User: The target is a putative nucleotidyltransferase from Cyanophyceae, possibly a single domain: MSSLILSRQLQQTLKQLKQQLQNTYQDQLVNLILFGSQARGDAEPDSDVDILVILAKDVNPVAEIKHNNPLISGLSLETDQLINCIYLSEKDWHHLKTPLLQNIRKEGIFV

The starting antibody Fv is: VH: EVQLQQSGPELVKPGASVKMSCKASGYTSSNDEANWVKQSHGKSLEWIGRINILIDDTFYNQKFKGKATLTVDKSSRTAHMELRSLTSADSALYFCVRPGGGDSHAFEYWGQGTTVTVSS VL: DILLTQSPAILSVSPGERVSFSCRASQSYTYNAHWYQQRTNGSPRLVIKYVSELESGIPSRFSGSGSGTDFTLSINSVESEDIADYYCQQSSLAPTTFGGGTKLEIK

This is the structural model for those sequences.
């Protein structure tokens, strides 16, 4: 949905998230992709903000979640939104054909 | 079906600034990032930077920080690039480019280019 | 920055011949190599993305290969419409960079 208009509040949350992840990963941060109900435009007031983080390195998902937990928890509290990030290497983004990733390719919004 | 329409050519004096625009028509992909590329006389291509039109977030090639400023008009979804303190080295063809859906930095869509000529 | 070196600067071949364009990187990257065609007075046009994926609308005579620091674009039977400049691009490490180009000429 190329013309989807996100709320100004969500836009600010995404901008803050991107800035903080850029500080953490610098040139390794490839893309952030918003997915799930927020990207489809059918989110309810308490819907999660689901983010795929694509990195220019090999990714151990457990390690990336632990590394970013203070940032994600802090931002979630600050914005009163539940932010969920999943982490993937750029190589895996292009090669893996799981149902989740195919849905993100269809419906995701690059941030 | 996506087409990128850039503003017309600019003839400017050294030291001046120029601002050019890029507007998409047709269905855009989920990738809402406008990229800019400089093509110099030797036909070399240099990436200048990108701006996410949705969240107004920028990322610049370090070489062009201080020279280029990327902005967006969110209401019209038009991307702009301003070049400041122009010299003859800035005379070039400037492209607005965008990736295809599902891609990052593989530039499927190219505008027609805006020629900037800096002359005394 | 990853420096991309394209060689030779000019390829001159007869119609129907196979031609290969070389792109060599200053450091390794494996997946994010892309190729563009630019005809005289035209804008660049994406031909191959991610090393070997043929872009929609590009003739099947075009192909791509490579890994590490060495990447190749090939045309297996050159036609007159293929006369253009060809550029490689890496998008593995910011800033994304382009090679200096190789001009294809027909004898």
């Amino acid at each position: 949905m190329s013309s989807l208009i996100l709320s100004r509040q969500l836009q600010q949350t995404l901008k803050q998230l991107k800035q903080q992840l850029q500080n953490t990963y610098q040139d390794q941060l490839v893309n952030l992709i918003l997915f799930g109900s927020q990207a489809r435009g059918d989110a309810e007031p308490d819907s999660d903000v689901d983010i795929l983080v694509i990195l220019a390195k090999d990714v151990n998902p457990v390690a990336e979640i632990k590394h970013n937990n203070p940032l994600i928890s802090g931002l979630s509290l600050e914005t009163d939104q539940l932010i969920n990030c999943i982490y993937l290497s750029e190589k895996d983004w292009h090669h893996l054909k799981t149902p989740l990733l195919q849905n993100i390719r269809k419906e995701g919004i690059f941030v | 079906e996506v087409q990128l329409q850039q503003s017309g050519p600019e003839l400017v004096k050294p030291g001046a600034s120029v601002k050019m625009s890029c507007k998409a028509s047709g269905y855009t992909s989920s990738n809402d990032e406008a990229n800019w590329v400089k093509q110099s006389h030797g036909k070399s291509l240099e990436w200048i930077g990108r701006i996410n039109i949705l969240i107004d977030d920028t990322f610049y090639n370090q070489k062009f920080k201080g020279k280029a400023t990327l902005t967006v008009d969110k209401s019209s979804r038009t991307a702009h690039m301003e070049l400041r303190s122009l010299t003859s080295a800035d005379s070039a063809l400037y492209f607005c480019v965008r990736p295809g859906g599902g891609d990052s930095h593989a530039f499927e869509y190219w505008g027609q280019g805006t020629t900037v000529t800096v002359s005394s | 920055d990853i420096l991309l070196t394209q060689s030779p600067a000019i390829l001159s071949v007869s119609p129907g011949e196979r031609v290969s364009f070389s792109c060599r990187a200053s450091q390794s990257y494996t997946y994010n190599a892309h190729w563009y065609q630019q005809r005289t007075n035209g804008s660049p046009r994406l031909v191959i993305k991610y090393v070997s994926e043929l872009e929609s609308g590009i003739p099947s005579r075009f192909s791509g290969s490579g890994s590490g620091t060495d990447f190749t674009l090939s045309i297996n039977s050159v036609e007159s419409e293929d006369i253009a400049d060809y550029y490689c691009q890496q998008s593995s490490l910011a800033p994304t960079t382009f090679g200096g180009g190789t001009k294809l000429e027909i004898k």

Where do they meet?

Model: All structures and binding outcomes here come from computation, not measurement. Numbering is sequential along each chain; antibody residues carry VH or VL, and the rest are the target's.

CDR-H1 meets the target's C-terminal loop at G108 and F110. CDR-H2 covers L6, V111 and the helix from Q11 to K18, with VH E33 and VH D57 forming salt bridges to K18. CDR-H3 reaches N31, while VL touches D27, E90, H94 and H95.

User: What do G to L at position 102 and S to P at position 104 do in VH?

Model: They are predicted to strengthen binding, and this variant becomes the working design. In CDR-H3, VH G102 only grazes W93 and F110, whereas leucine nestles among I33, W93, I104, R105, G108 and F110. Proline trades a hydrogen bond to N31 for packing against N31 and F110. Covering this largely hydrophobic patch probably outweighs losing the VH E33 salt bridge, though neither substitution is tested alone.

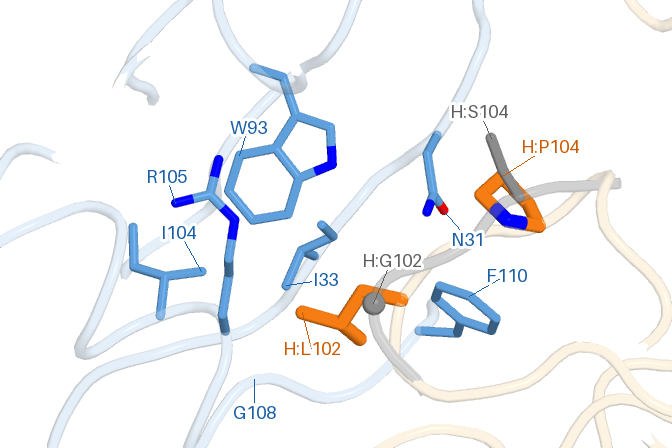
VH G to L at position 102 and S to P at position 104 near N31, W93 and F110, with old side chains gray, new ones orange and target residues blue. These views use one predicted model apiece and draw its polar contacts as dashes; the text follows the consensus of the predictions, so the two can differ.

User: And L to D at position 102 in VH, with Y to R at position 31 in VL?

Model: Predicted affinity falls sharply, and no reliable pose emerges. A carboxylate probably suits the leucine's greasy surroundings poorly. VL Y31, in CDR-L1, has no stable contact to lose, but its replacement may contribute.

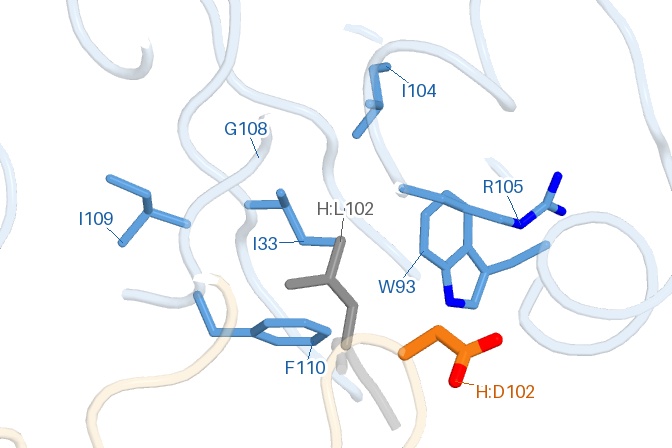
VH L to D at position 102, with I33, W93 and F110.

User: What about I to W at position 55 and P to R at position 104 in VH?

Model: Predicted affinity stays about level, so the working design stands. In CDR-H2, tryptophan keeps Q11, L14 and V111, loses K15, and adds L6 and a hydrogen bond to the F110 backbone. Arginine hydrogen-bonds to N31 and still touches F110. The pose shifts, apparently exchanging contacts for no net gain.

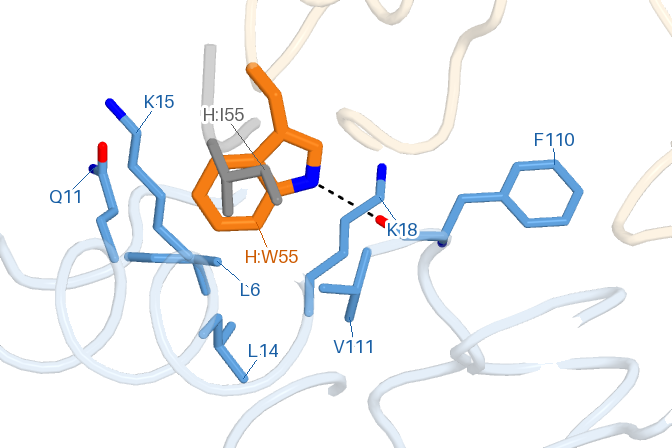
VH I to W at position 55, with L6, Q11, L14 and V111.

User: How do S to Y at position 29 and P to V at position 99 fare in VH?

Model: They score alongside the working design and are not kept. In CDR-H1, tyrosine lies against I109 where serine touches S2. Valine meets F110 as proline does, a similar nonpolar contact.

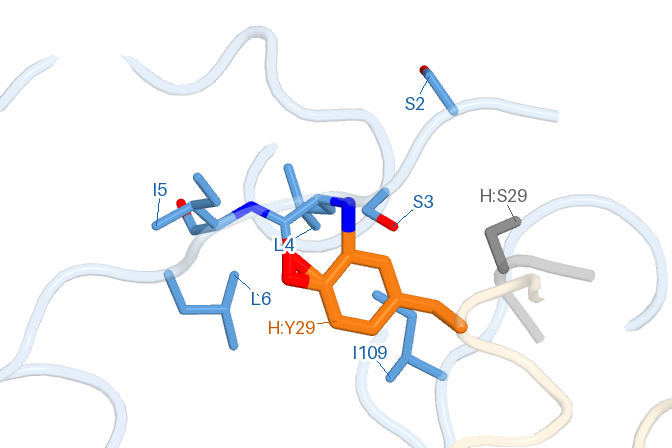
VH S to Y at position 29, with S2 and I109.

User: Suppose VH takes S to R at position 30 and G to R at position 101.

Model: Predicted binding hardly changes, and neither stays. Both original residues merely brush the C-terminal loop. VH R30 hydrogen-bonds to the backbone of A39, E107 and F110, and VH R101 to that of K106. However, VH L102 loses I33 and W93, which may cancel the gains.

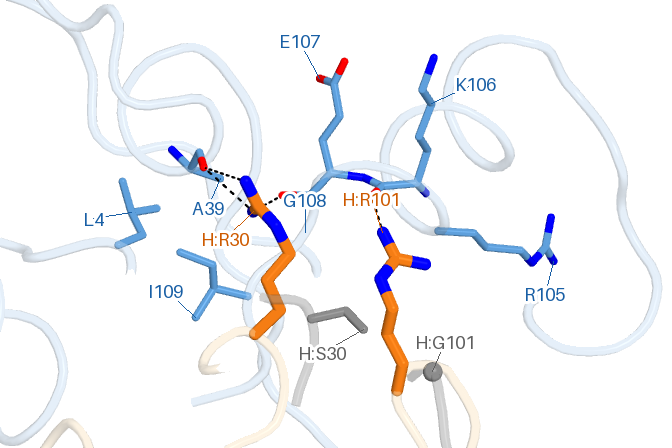
VH S to R at position 30 and G to R at position 101, with A39, K106 and E107.

User: What of S to I at position 29 and I to V at position 55 in VH?

Model: Predicted affinity is similar, so the working design holds. Isoleucine exchanges S2 for the hydrophobic L4 and I109. The shorter valine lets go of Q11 but retains L14, K15 and V111.

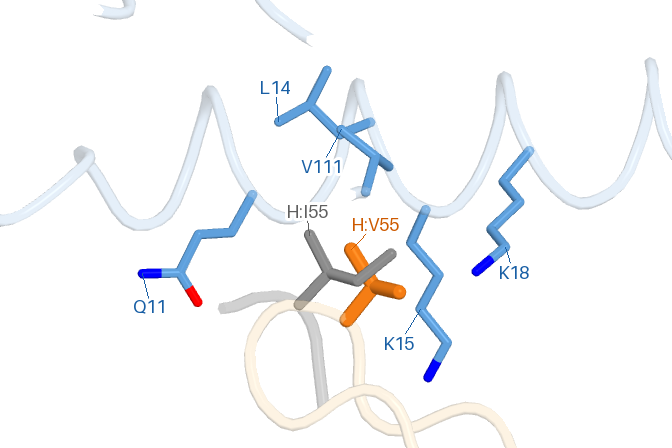
VH I to V at position 55, with Q11, L14, K15 and V111.

User: And I to L at position 55 with D to I at position 103, both in VH?

Model: This variant also scores about even and is set aside. Leucine loses K15 but keeps Q11, L14 and V111, suggesting that this surface accepts various hydrophobic shapes. VH residue 103 only skims F110, whether charged or nonpolar.

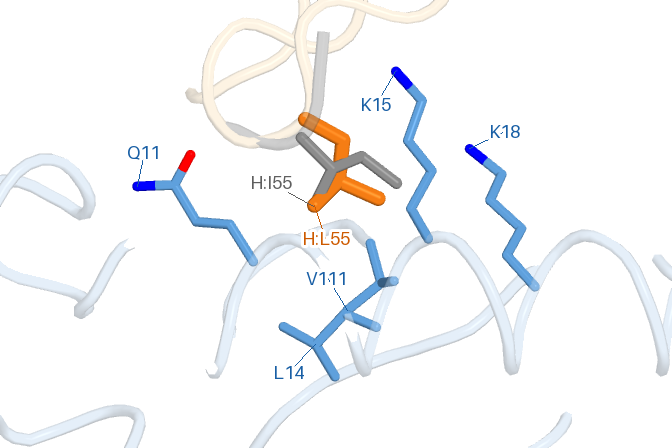
VH I to L at position 55, with Q11, L14, K15 and V111.

User: What does G to Q at position 101 do in VH?

Model: It is predicted to weaken binding. Glutamine replaces glycine's faint touch on F110 with a hydrogen bond to the R105 backbone, but neighboring VH L102 loses G108 and F110. Disturbing that packing may cost more than the bond returns.

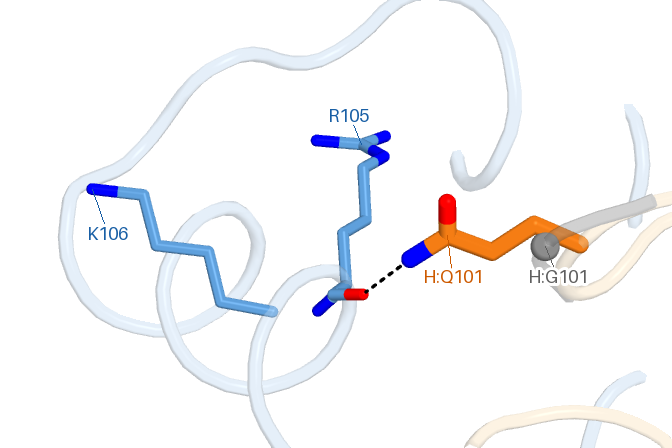
VH G to Q at position 101, with R105 and K106.

User: How about N to S at position 52 and H to R at position 105 in VH?

Model: Predicted affinity barely moves, and neither is adopted. The smaller serine loosens asparagine's contact with V111. Arginine just reaches V30, where histidine has no lasting partner.

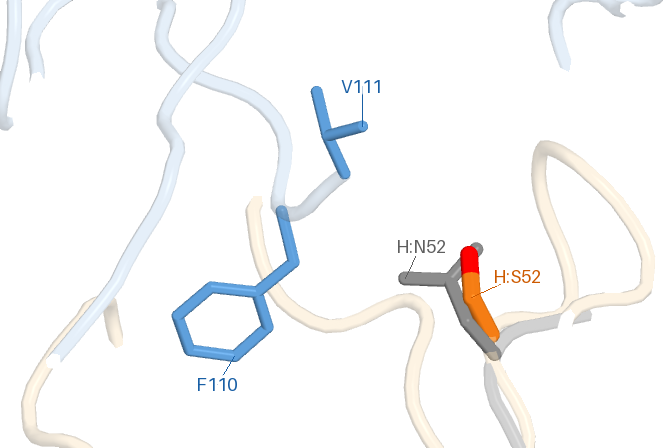
VH N to S at position 52, with F110 and V111.

User: What happens with S to F at position 29 in VH?

Model: Predicted binding is essentially unchanged, as is the working design. The ring leaves S2 to rest against S3, L4 and I109, while VH P99 loses F110 and VL L93 loses D27, perhaps offsetting it.

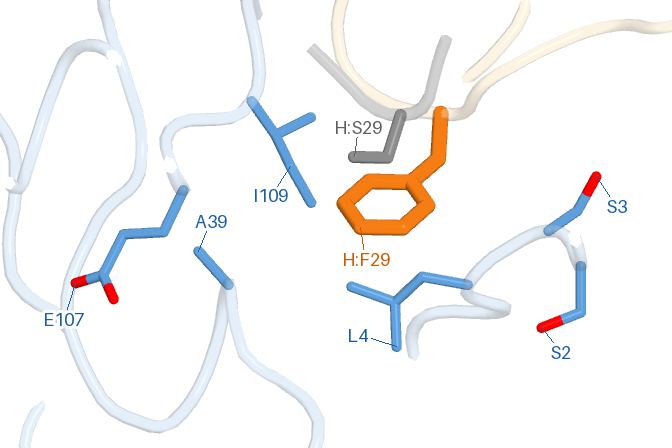
VH S to F at position 29, with S3, L4 and I109.

User: Take S to R at position 30 in VH with L to S at position 93 in VL.

Model: Predicted affinity rises, making this the working design. Where serine grazes the loop, VH R30 lies along E107 and hydrogen-bonds to the backbone of K106, G108 and F110. Arginine's long reach and hydrogen-bond donors suit exposed carbonyls. In CDR-L3, serine gives up leucine's contact with the charged D27. Either substitution could be responsible, and the gain comes despite VH I55 losing L14 and V111.

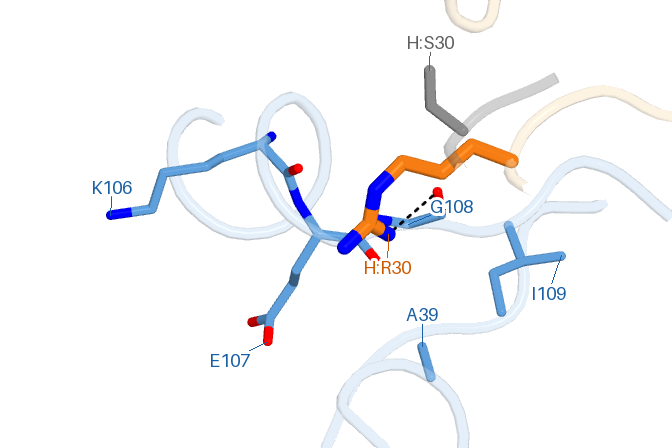
VH S to R at position 30, with K106, E107 and G108.

User: What does S to F at position 29 in VH do on this background?

Model: Here it is predicted to improve binding, and it joins the working design. Serine only brushes I109 and phenylalanine only brushes S3, so direct contact explains little. VH I55 regains L14 and V111, although VH D57 loses its K18 salt bridge. The effect may be indirect, and it depends on the background.

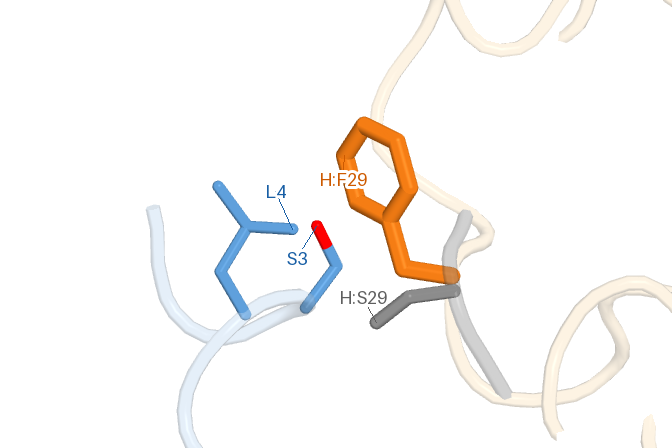
VH S to F at position 29, with S3 and L4.

User: And D to P at position 32 in VH, with S to R at position 92 in VL?

Model: Predicted affinity is lower. Neither original residue has a stable contact; proline now meets F110, arginine meets A56, and both K18 salt bridges return. But VH D56 loses its backbone hydrogen bond to K15, and VL Y31 loses H95. Proline's rigidity may reshape CDR-H1 unfavorably.

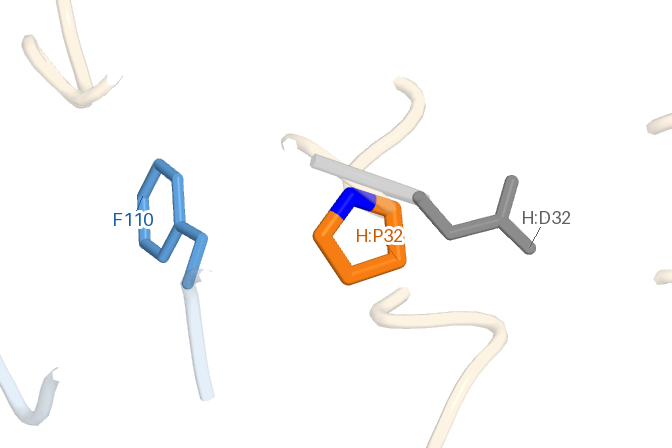
VH D to P at position 32, with F110.

User: What about A to Y at position 94 in VL?

Model: It scores below the working design. Neither side chain holds a target contact. VH D57 regains K18, but VH L102 loses I109 and VL Y31 loses E90, so the bulk may disturb the fit indirectly.

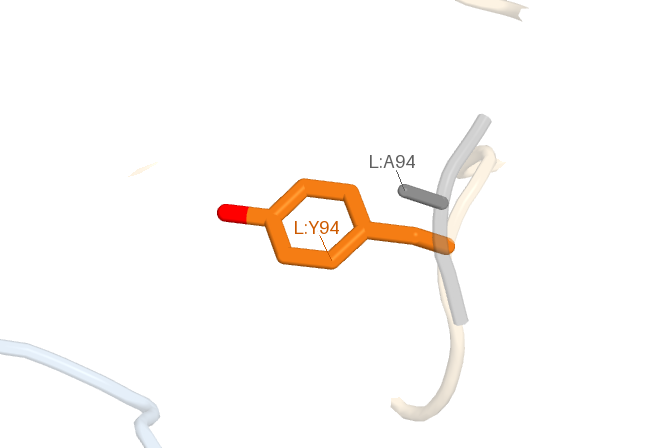
VL A to Y at position 94, with no target residue close enough to draw.

User: How does T to D at position 30 fare in VL?

Model: It is predicted to impair binding. This CDR-L1 position has no stable target contact either way, and VH D57 regains its K18 salt bridge, so the contacts do not explain the drop.

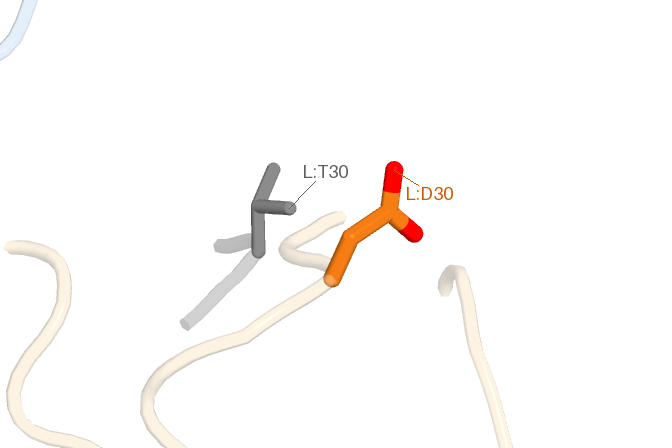
VL T to D at position 30, with no target residue near enough to show.

User: Suppose D to P at position 32 in VH accompanies A to Y at position 94 in VL.

Model: Predicted affinity falls steeply. Proline again gains F110, tyrosine gains nothing, and the VH D56 bond to K15 disappears while VH E33 pairs with K18. The drop exceeds that of tyrosine alone, suggesting that proline adds its own cost.

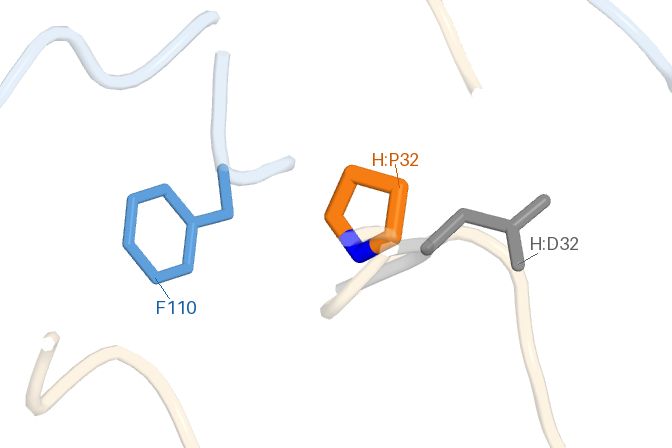
VH D to P at position 32, beside F110.

User: And G to R at position 101 with H to R at position 105 in VH?

Model: Predicted affinity is about the same, so neither is kept. Both positions start without stable contacts. VH R101 hydrogen-bonds to the backbone of R105 and K106, and VH R105 rests on V30. Meanwhile VH R30 swaps R105 and G108 for A39 and E107, so the arginines may be competing for one stretch of backbone.

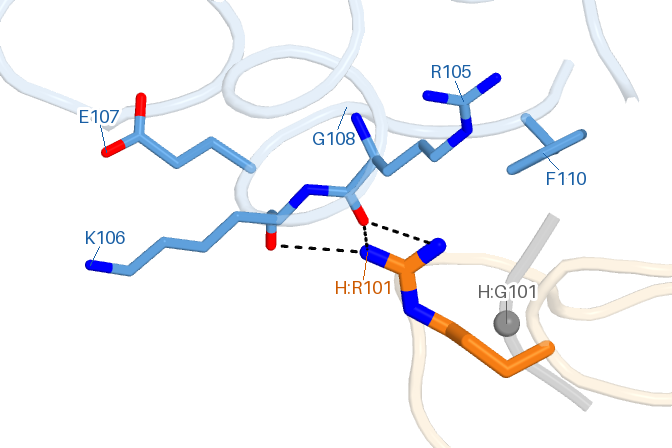
VH G to R at position 101, with R105, K106, E107 and G108.

User: Which design is best overall?

Model: The working design, carrying VH F29, R30, L102 and P104, plus VL S93. Its predicted affinity is far higher than the start's, with moderate confidence in the interface: VH: EVQLQQSGPELVKPGASVKMSCKASGYTFRNDEANWVKQSHGKSLEWIGRINILIDDTFYNQKFKGKATLTVDKSSRTAHMELRSLTSADSALYFCVRPGGLDPHAFEYWGQGTTVTVSS VL: DILLTQSPAILSVSPGERVSFSCRASQSYTYNAHWYQQRTNGSPRLVIKYVSELESGIPSRFSGSGSGTDFTLSINSVESEDIADYYCQQSSSAPTTFGGGTKLEIK

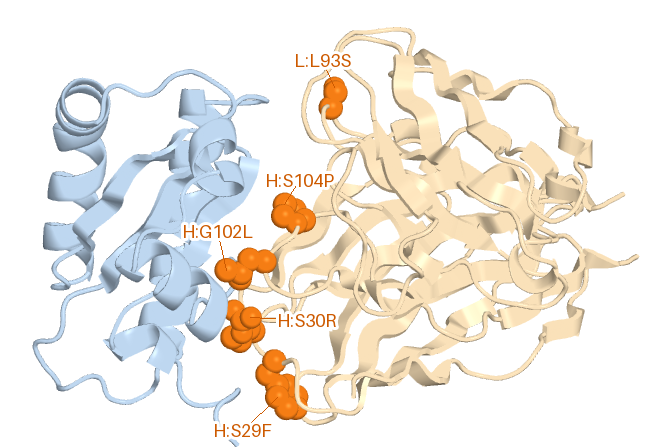
The final complex, with the target pale blue, the binder pale orange and side chains that differ from the start as orange spheres.

User: What does this target want from a binder?

Model: The predictions favor hydrophobic coverage around F110: leucine at VH 102, reaching I33 and W93, with VH P104 alongside. They favor arginine at VH 30, bonding to the backbone of R105, K106 and G108, together with a small serine at VL 93; in that setting, they favor phenylalanine at VH 29. VH 55 takes various hydrophobic side chains against L14 and V111, while VL Y31, VL N32 and VL Y50 hold the helix from E90 to H95.

The predictions disfavor glutamine at VH 101, tyrosine at VL 94 and aspartate at VL 30, and probably aspartate at VH 102 and proline at VH 32. Extra hydrogen bonds or K18 salt bridges do not reliably raise predicted affinity, so preserving the packing around VH L102 appears the better priority.